Q: How does a binder grip a helical surface where greasy side chains lie among charged ones? The target is an RNA polymerase sigma factor 70 region 4 type 2 domain-containing protein from Paludibaculum, possibly just one domain of it, and the binder is a nanobody.

Target sequence: MIQKQVTTESLNEVYTLALLLTGSRRRADAAVTESLRQITDSGVQCASLHEALLQRTVSAALDGPQHGGEELGLPPEMQRVLALPARLRHCFVLRFLQSMPLEQCARLLRIRPEQVTEYAAAAVRMLADVMVSERAA

Starting nanobody: DVQLQASGGGSVQAGGSLRLSCVASQNLSDSGVYGWYRQVPGSQRERVALIMGDYTDYAGSVEGRFTISRDNAKNSIYLQMNNLKPEDSAVYYCRAYLSRSYWGQGTQVTVSS

This is the structural model for those sequences.
């Protein structure tokens, strides 16, 4: 009924999301670690510890300096996502990879819902450009 | 359909400056993504700069030297290029990500040593 601890599978999923949002192993580690500390210290009672960890980690990952993605040794499809400009990457990851509702994305990113939609679409087009270029090489 | 007309290319000595302009045939979209790309013969087009509402993004090789901006009243996107280097020589293209992707014609930038 009520989860008492975060599963390994949940932690891995949230960490991968933090990597894709931050483009930085250091920042992803920090975001997850801080979120776990907050959940543990506050004694938060939640129906889903996964959702609590996810929300706090996304907020932490989005809060701070945004730089271009770095090489993190991830599978090629994930590395392509990391090459996107941060604003476009965030919209793409939250909307299409995490299936987060549009209004929630807009709130977390502090932009209009229309911008979330258009930036996610632009990200798709940029990823398509990379795939075409790799095939032409 | 949106037409994009790029201009402002030319020849300049290393360390010099140029300003590229891209005029759109329609009003710029408030939620649109606009940018500049460049290409040397034999290479893939490379993303140089993007402007997304109030946000901008730059390729690492040009950060601090190039500035992208927009002027909605003139339906224009600009690229101010300072401290130019020979490796910046390329054909520069503007691009708009709207209902579909649109490209401008290229403008040649040549930087001499």

A: It has to cover nonpolar surface while leaving charged groups either a partner or access to water. All the structures and outcomes here are computed predictions, and none is an experimental measurement. Numbering runs sequentially along each chain, with no antibody scheme. Each variant is compared with its parent, the best design so far.

Q: What happens with Met52 to Ser, in the binder's CDR2 loop?

A: Met52 rests against the target's Tyr119. The variant ranks worse, so methionine stays. No reliable pose emerges with serine, which is probably too short and polar to replace methionine against an aromatic ring.

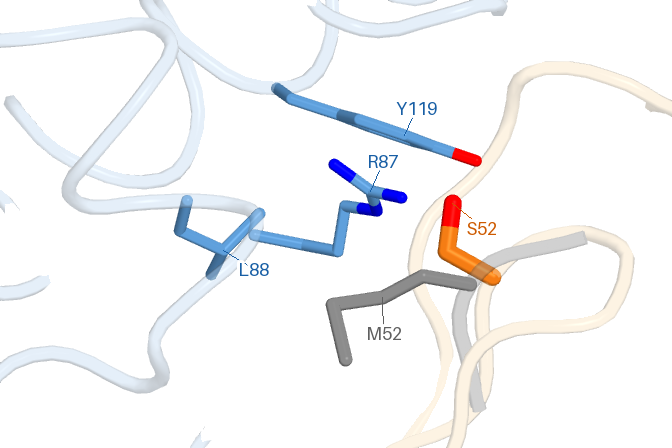
Met52 to Ser, laid onto the parent's pose, with the old side chain gray, the new one orange, and target Arg87, Leu88 and Tyr119 blue. These views use one predicted model apiece and draw its polar contacts as dashes; the discussion ignores those that don't recur across predictions.

Q: And Arg100 to Gly, in CDR3?

A: Arg100 has no consistent contact with the target. This swap ranks better and is carried forward. Gly100 only grazes the target's Arg125, while binder Ser101 now lies against that arginine. Binder Leu98 loses its backbone hydrogen bond to Arg125, and binder Arg95 brings a like charge near it. Shedding a bulky positive side chain, or freeing the backbone, may outweigh those costs.

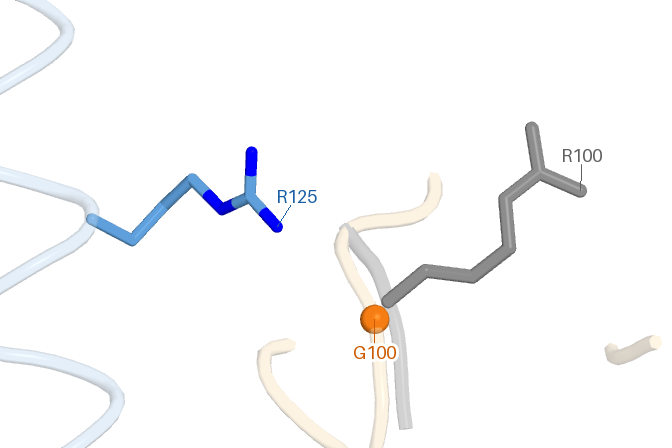
Arg100 to Gly, beside target Arg125.

Q: What about Ser99 to Gly, next door?

A: Ser99 just brushes the target's Glu118. The variant ranks far worse, with no dependable pose, and is dropped. So faint a contact doesn't explain the loss, though adjacent glycines might leave this particular version of the loop too floppy.

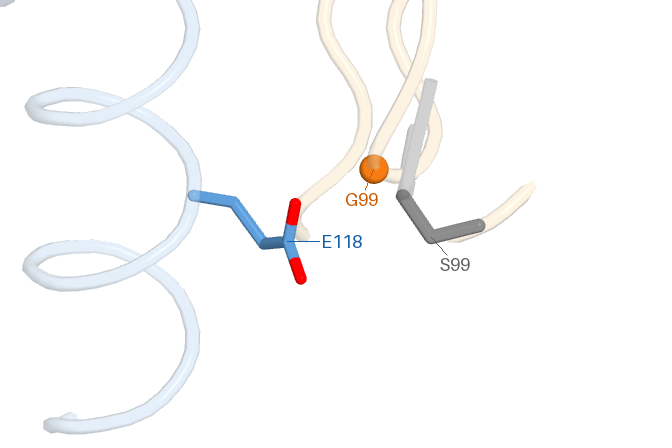
Ser99 to Gly, laid onto the parent's pose, with target Glu118.

Q: How does Tyr55 to Glu fare, in CDR2?

A: Tyr55 leans on the target's Arg87 and hydrogen-bonds to it. Glutamate ranks better, and this variant becomes the parent. Glu55 forms a salt bridge with Arg87, suggesting that an opposite charge suits the arginine more than a neutral ring does. Elsewhere, binder Arg95 is no longer close to the like charge of target Arg125, and binder Gln44 loses a hydrogen bond to the backbone of target Ser133.

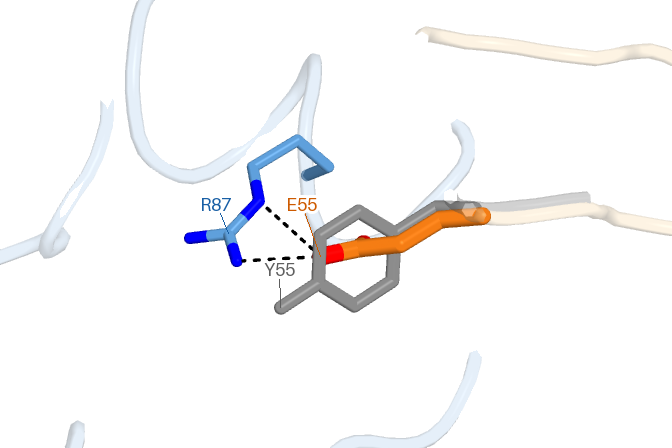
Tyr55 to Glu, with target Arg87.

Q: What does Asp57 to Val do in the same loop?

A: Asp57 sits against the target's Pro85. With valine the design ranks far worse and cannot be placed with confidence, so aspartate remains. A nonpolar side chain should suit proline, which hints that aspartate supplies something beyond that contact.

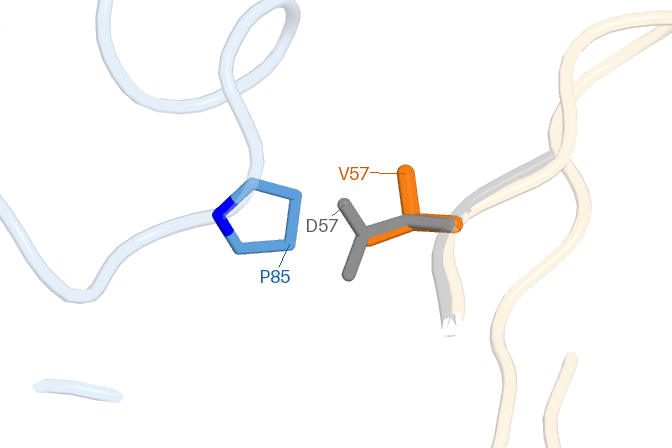
Asp57 to Val, laid onto the parent's pose, near target Pro85.

Q: And Tyr97 to Ile, in CDR3?

A: Tyr97 covers the target's Ala122, Arg125 and Met126. The ranking is about the same, and the parent is kept. Isoleucine reaches the same residues, although binder Leu50 loses touch with target Pro85. The ring and its hydroxyl appear dispensable.

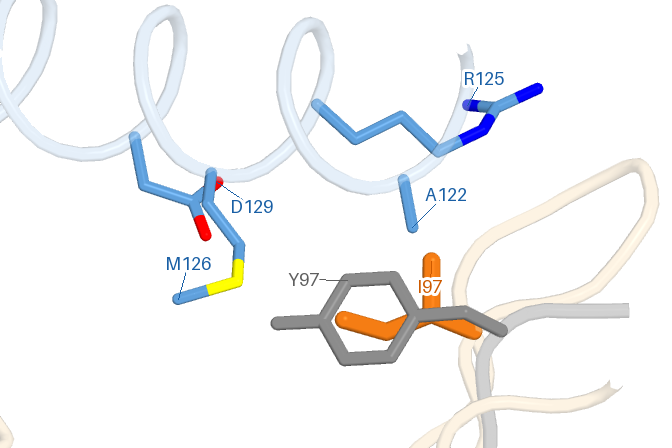
Tyr97 to Ile, with target Ala122, Arg125, Met126 and Asp129.

Q: In CDR1, what comes of Ser31 to Asn?

A: Ser31 lies against the target's Glu114 and Gln115. The variant ranks about level with the parent and isn't adopted. Asparagine keeps those contacts and adds a hydrogen bond to target Arg112, which may merely replace a bond to water.

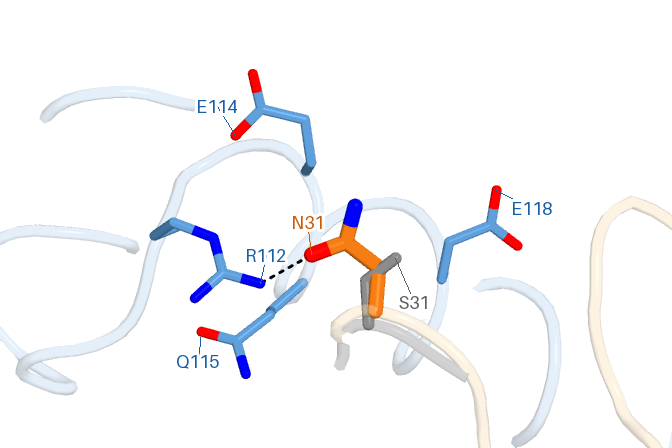
Ser31 to Asn, among target Arg112, Glu114, Gln115 and Glu118.

Q: What about Tyr97 to Leu?

A: The parent's tyrosine still meets target Ala122, Arg125 and Met126. The swap makes little difference to the ranking, so tyrosine stays. Like isoleucine, leucine holds that patch while binder Leu50 comes off target Pro85. Where the side chain branches seems unimportant.

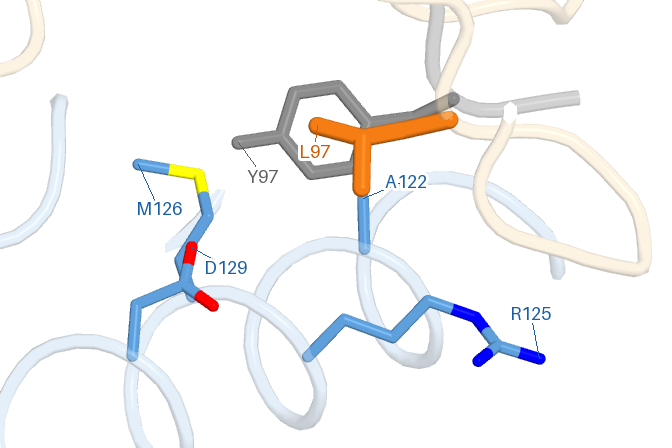
Tyr97 to Leu, with target Ala122, Arg125, Met126 and Asp129.

Q: And Asp57 to Gly?

A: This removes the side chain that touches target Pro85. The result ranks far worse and is set aside, with no trustworthy pose. Since glycine takes up almost no room, crowding by valine is unlikely to be the whole story at this position.

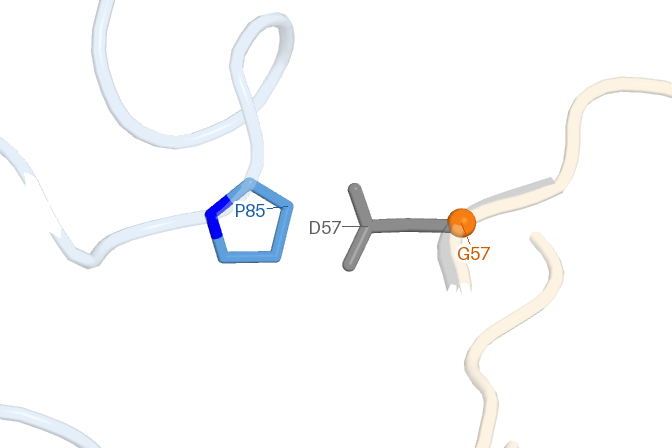
Asp57 to Gly, laid onto the parent's pose, near target Pro85.

Q: How does Arg95 to Lys do, in CDR3?

A: Arg95 makes a salt bridge with the target's Asp129. Lysine ranks roughly even, leaving the parent in place. The bridge survives, so the positive charge may matter more than the group carrying it.

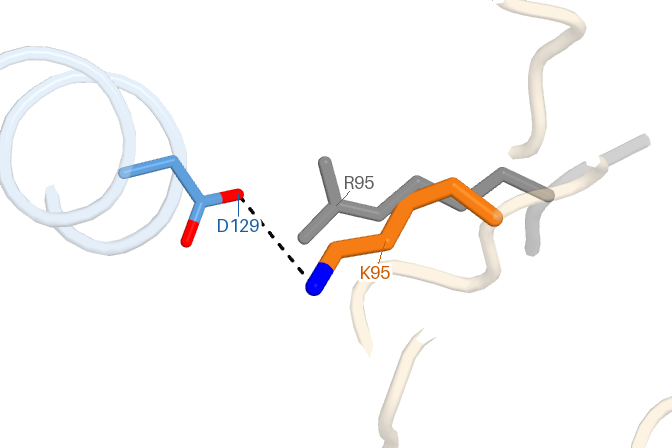
Arg95 to Lys, with target Asp129.

Q: What happens with Met52 to Asn?

A: In this parent, Met52 nestles against target Leu88 and Tyr119. The variant ranks far worse and is discarded. As with serine, no convincing pose appears. Both swaps put a shorter, polar group against a largely nonpolar patch, which is their likely shared drawback.

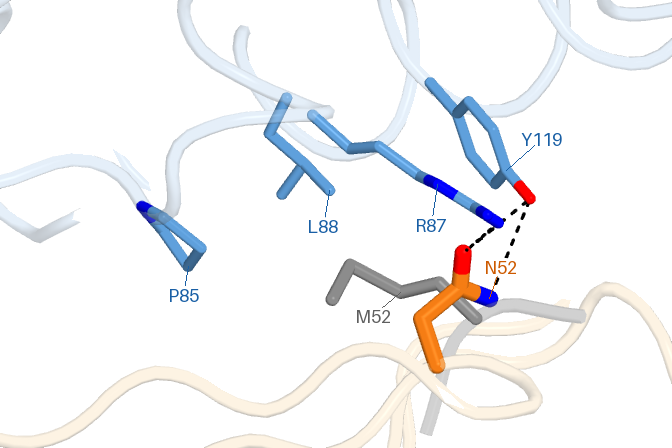
Met52 to Asn, with target Pro85, Arg87, Leu88 and Tyr119.

Q: And Tyr97 to Trp?

A: Tyrosine's partners are again target Ala122, Arg125 and Met126. The ranking hardly moves, and the swap isn't kept. Tryptophan covers the same patch. Hydrogen bonds appear from the backbone of binder Asp30 to target Tyr119 and from binder Ser99 to target Glu118, while binder Arg47 loses contact with Met126. The position seems to accept sizeable hydrophobic side chains of quite different shapes.

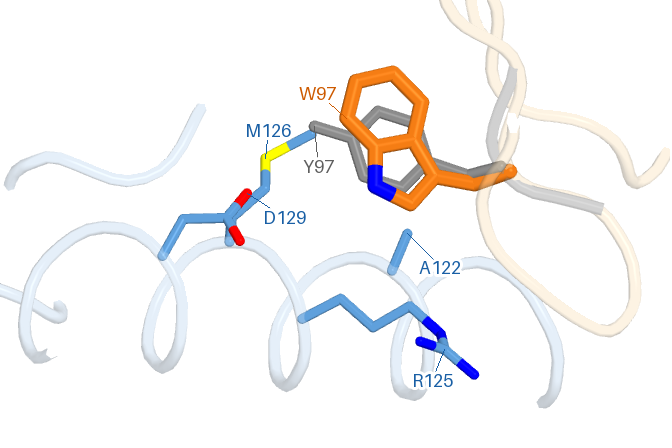
Tyr97 to Trp, with target Ala122, Arg125, Met126 and Asp129.

Q: What does Asp57 to Asn give?

A: The side chain beside target Pro85 keeps roughly its shape but loses its charge. The variant ranks far worse, so Asp57 stays. The pose shifts, with Asn57 touching target Gly68 and hydrogen-bonding to the backbone of target Ala83. Binder Ser31 leaves target Glu114 and Gln115, binder Val33 moves from target Tyr119 to Pro85 and Met126, and binder Gln44 reaches target Ala137. Valine, glycine and asparagine all lack the carboxylate, so it may help set the pose, though the proline contact doesn't show how.

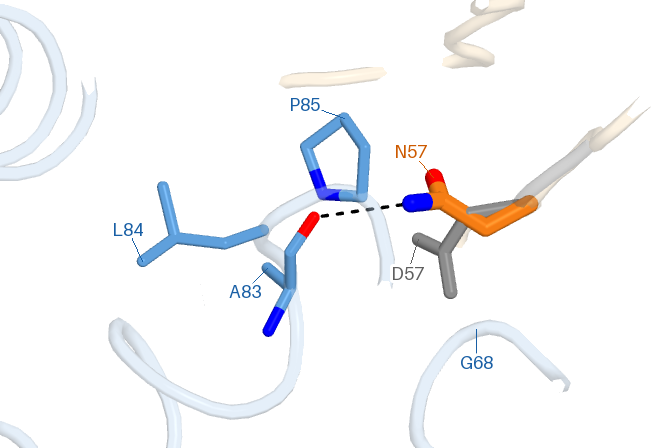
Asp57 to Asn, with the old binder laid onto the new pose, near target Gly68, Ala83, Leu84 and Pro85.

Q: Back in CDR3, what about Ser101 to Gly?

A: Ser101 only skims target Arg125 in this parent. The two designs rank about alike, and the parent stands. Glycine skims the arginine too, so the serine hydroxyl probably adds little here.

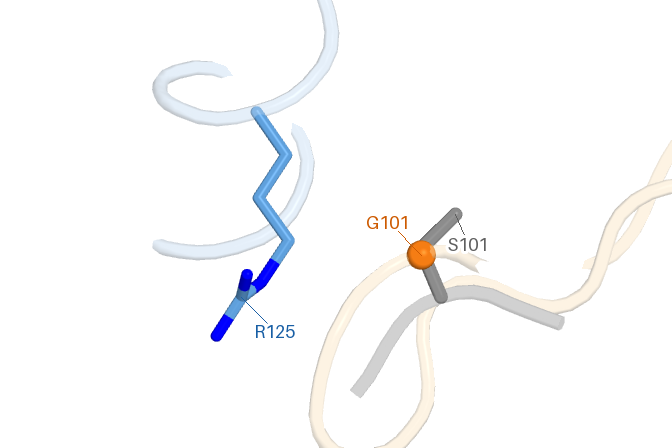
Ser101 to Gly, beside target Arg125.

Q: And Leu98 to Phe, in the same loop?

A: Leu98 scarcely reaches the target's Glu118. Phenylalanine ranks better and goes into the parent. It settles against Glu118, plausibly because a broad ring can cover the nonpolar stem of the glutamate more fully than leucine does.

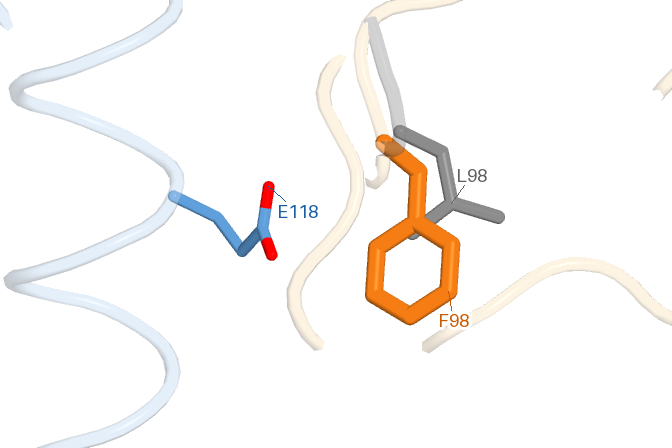
Leu98 to Phe, with target Glu118.

Q: How does Ser99 to Gly fare on this parent?

A: Ser99 now hydrogen-bonds to target Glu118 through its backbone. The variant ranks about the same, and serine is retained. Glycine keeps that bond, which needs no side chain. The same swap ranks far worse before Glu55 and Phe98 are present, so they may steady the interface enough to tolerate it, but neither can be singled out.

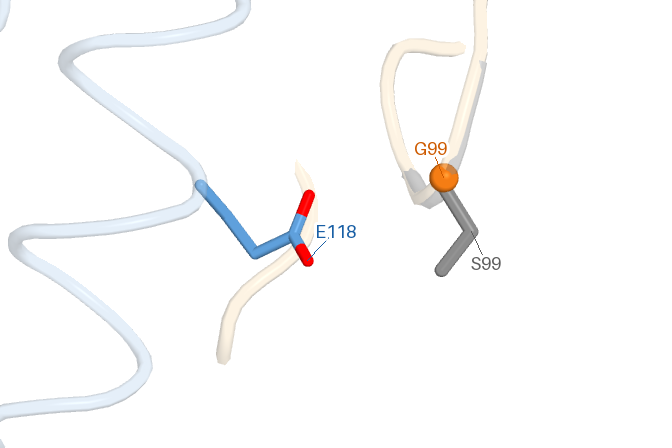
Ser99 to Gly, with target Glu118.

Q: What comes of Gly100 to Thr?

A: Gly100 makes only glancing contact with target Arg125. The swap ranks worse, so glycine remains. Threonine's contact is just as faint. Binder Ser31 and Phe98 both come away from target Glu118, and binder Met52 trades its contact with target Pro85 for a backbone hydrogen bond to target Tyr119. With glycine ahead of both arginine and threonine, the loop probably benefits from smallness or backbone freedom here.

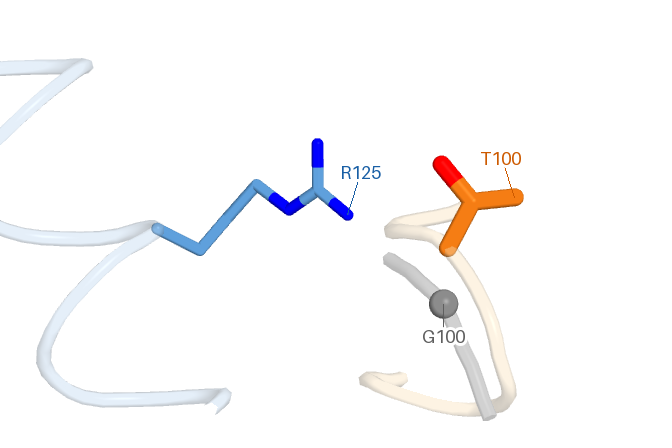
Gly100 to Thr, beside target Arg125.

Q: And Ser101 to Arg?

A: In the current parent, Ser101 rests on target Arg125. This variant ranks worse and isn't taken forward. Arg101 only brushes target Asp129, and target Glu118 loses both its contact with binder Phe98 and its bond to the backbone of binder Ser99. Binder Met52 makes the same trade as with Thr100, and the backbone of binder Tyr97 gains a hydrogen bond to Arg125. A long positive side chain near Arg125 may push the loop out of position.

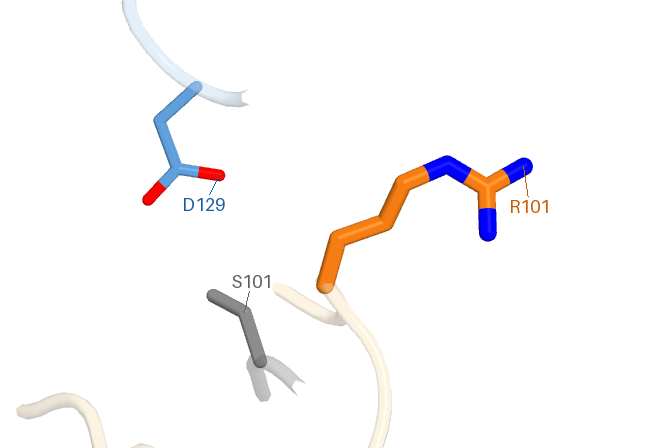
Ser101 to Arg, with the old binder laid onto the new pose, near target Asp129.

Q: Which design comes out best overall?

A: The one combining Arg100 to Gly, Tyr55 to Glu and Leu98 to Phe. It ranks far better than the starting nanobody, and its interface is predicted with confidence.

Final sequence: DVQLQASGGGSVQAGGSLRLSCVASQNLSDSGVYGWYRQVPGSQRERVALIMGDETDYAGSVEGRFTISRDNAKNSIYLQMNNLKPEDSAVYYCRAYFSGSYWGQGTQVTVSS

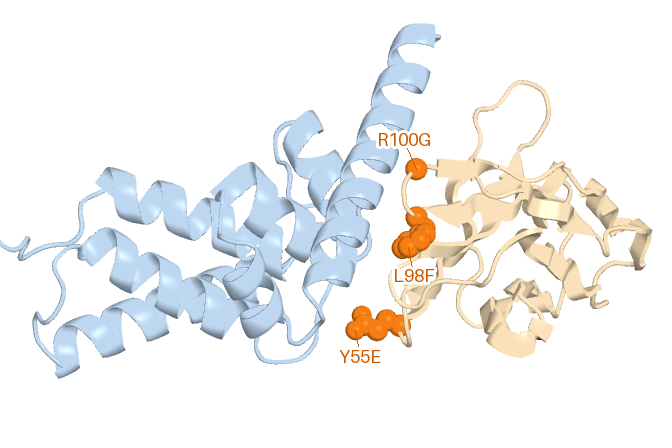
The final complex, with the target pale blue, the binder pale orange, and the side chains that differ from the start as orange spheres.

Q: So what does this target want from a binder?

A: The predictions favor a nonpolar center with matched charges around it. Binder Val33, Leu50, Met52 and Tyr97 together cover target Pro85, Leu88, Tyr119, Ala122 and Met126, with framework Arg47 contributing too. Position 52 does best with methionine among the residues tried, whereas 97 accepts tyrosine, isoleucine, leucine or tryptophan. For the charges, the favored arrangement is glutamate at 55 facing target Arg87, and arginine or lysine at 95 facing target Asp129. CDR3 does best with phenylalanine at 98 against target Glu118, glycine at 100 and a small residue at 101.

The predictions argue against short polar residues at 52, added bulk at 100 and arginine at 101, and they tolerate glycine at 99 only in some settings. They also strongly favor keeping binder Asp57, however modest its contact with the target looks.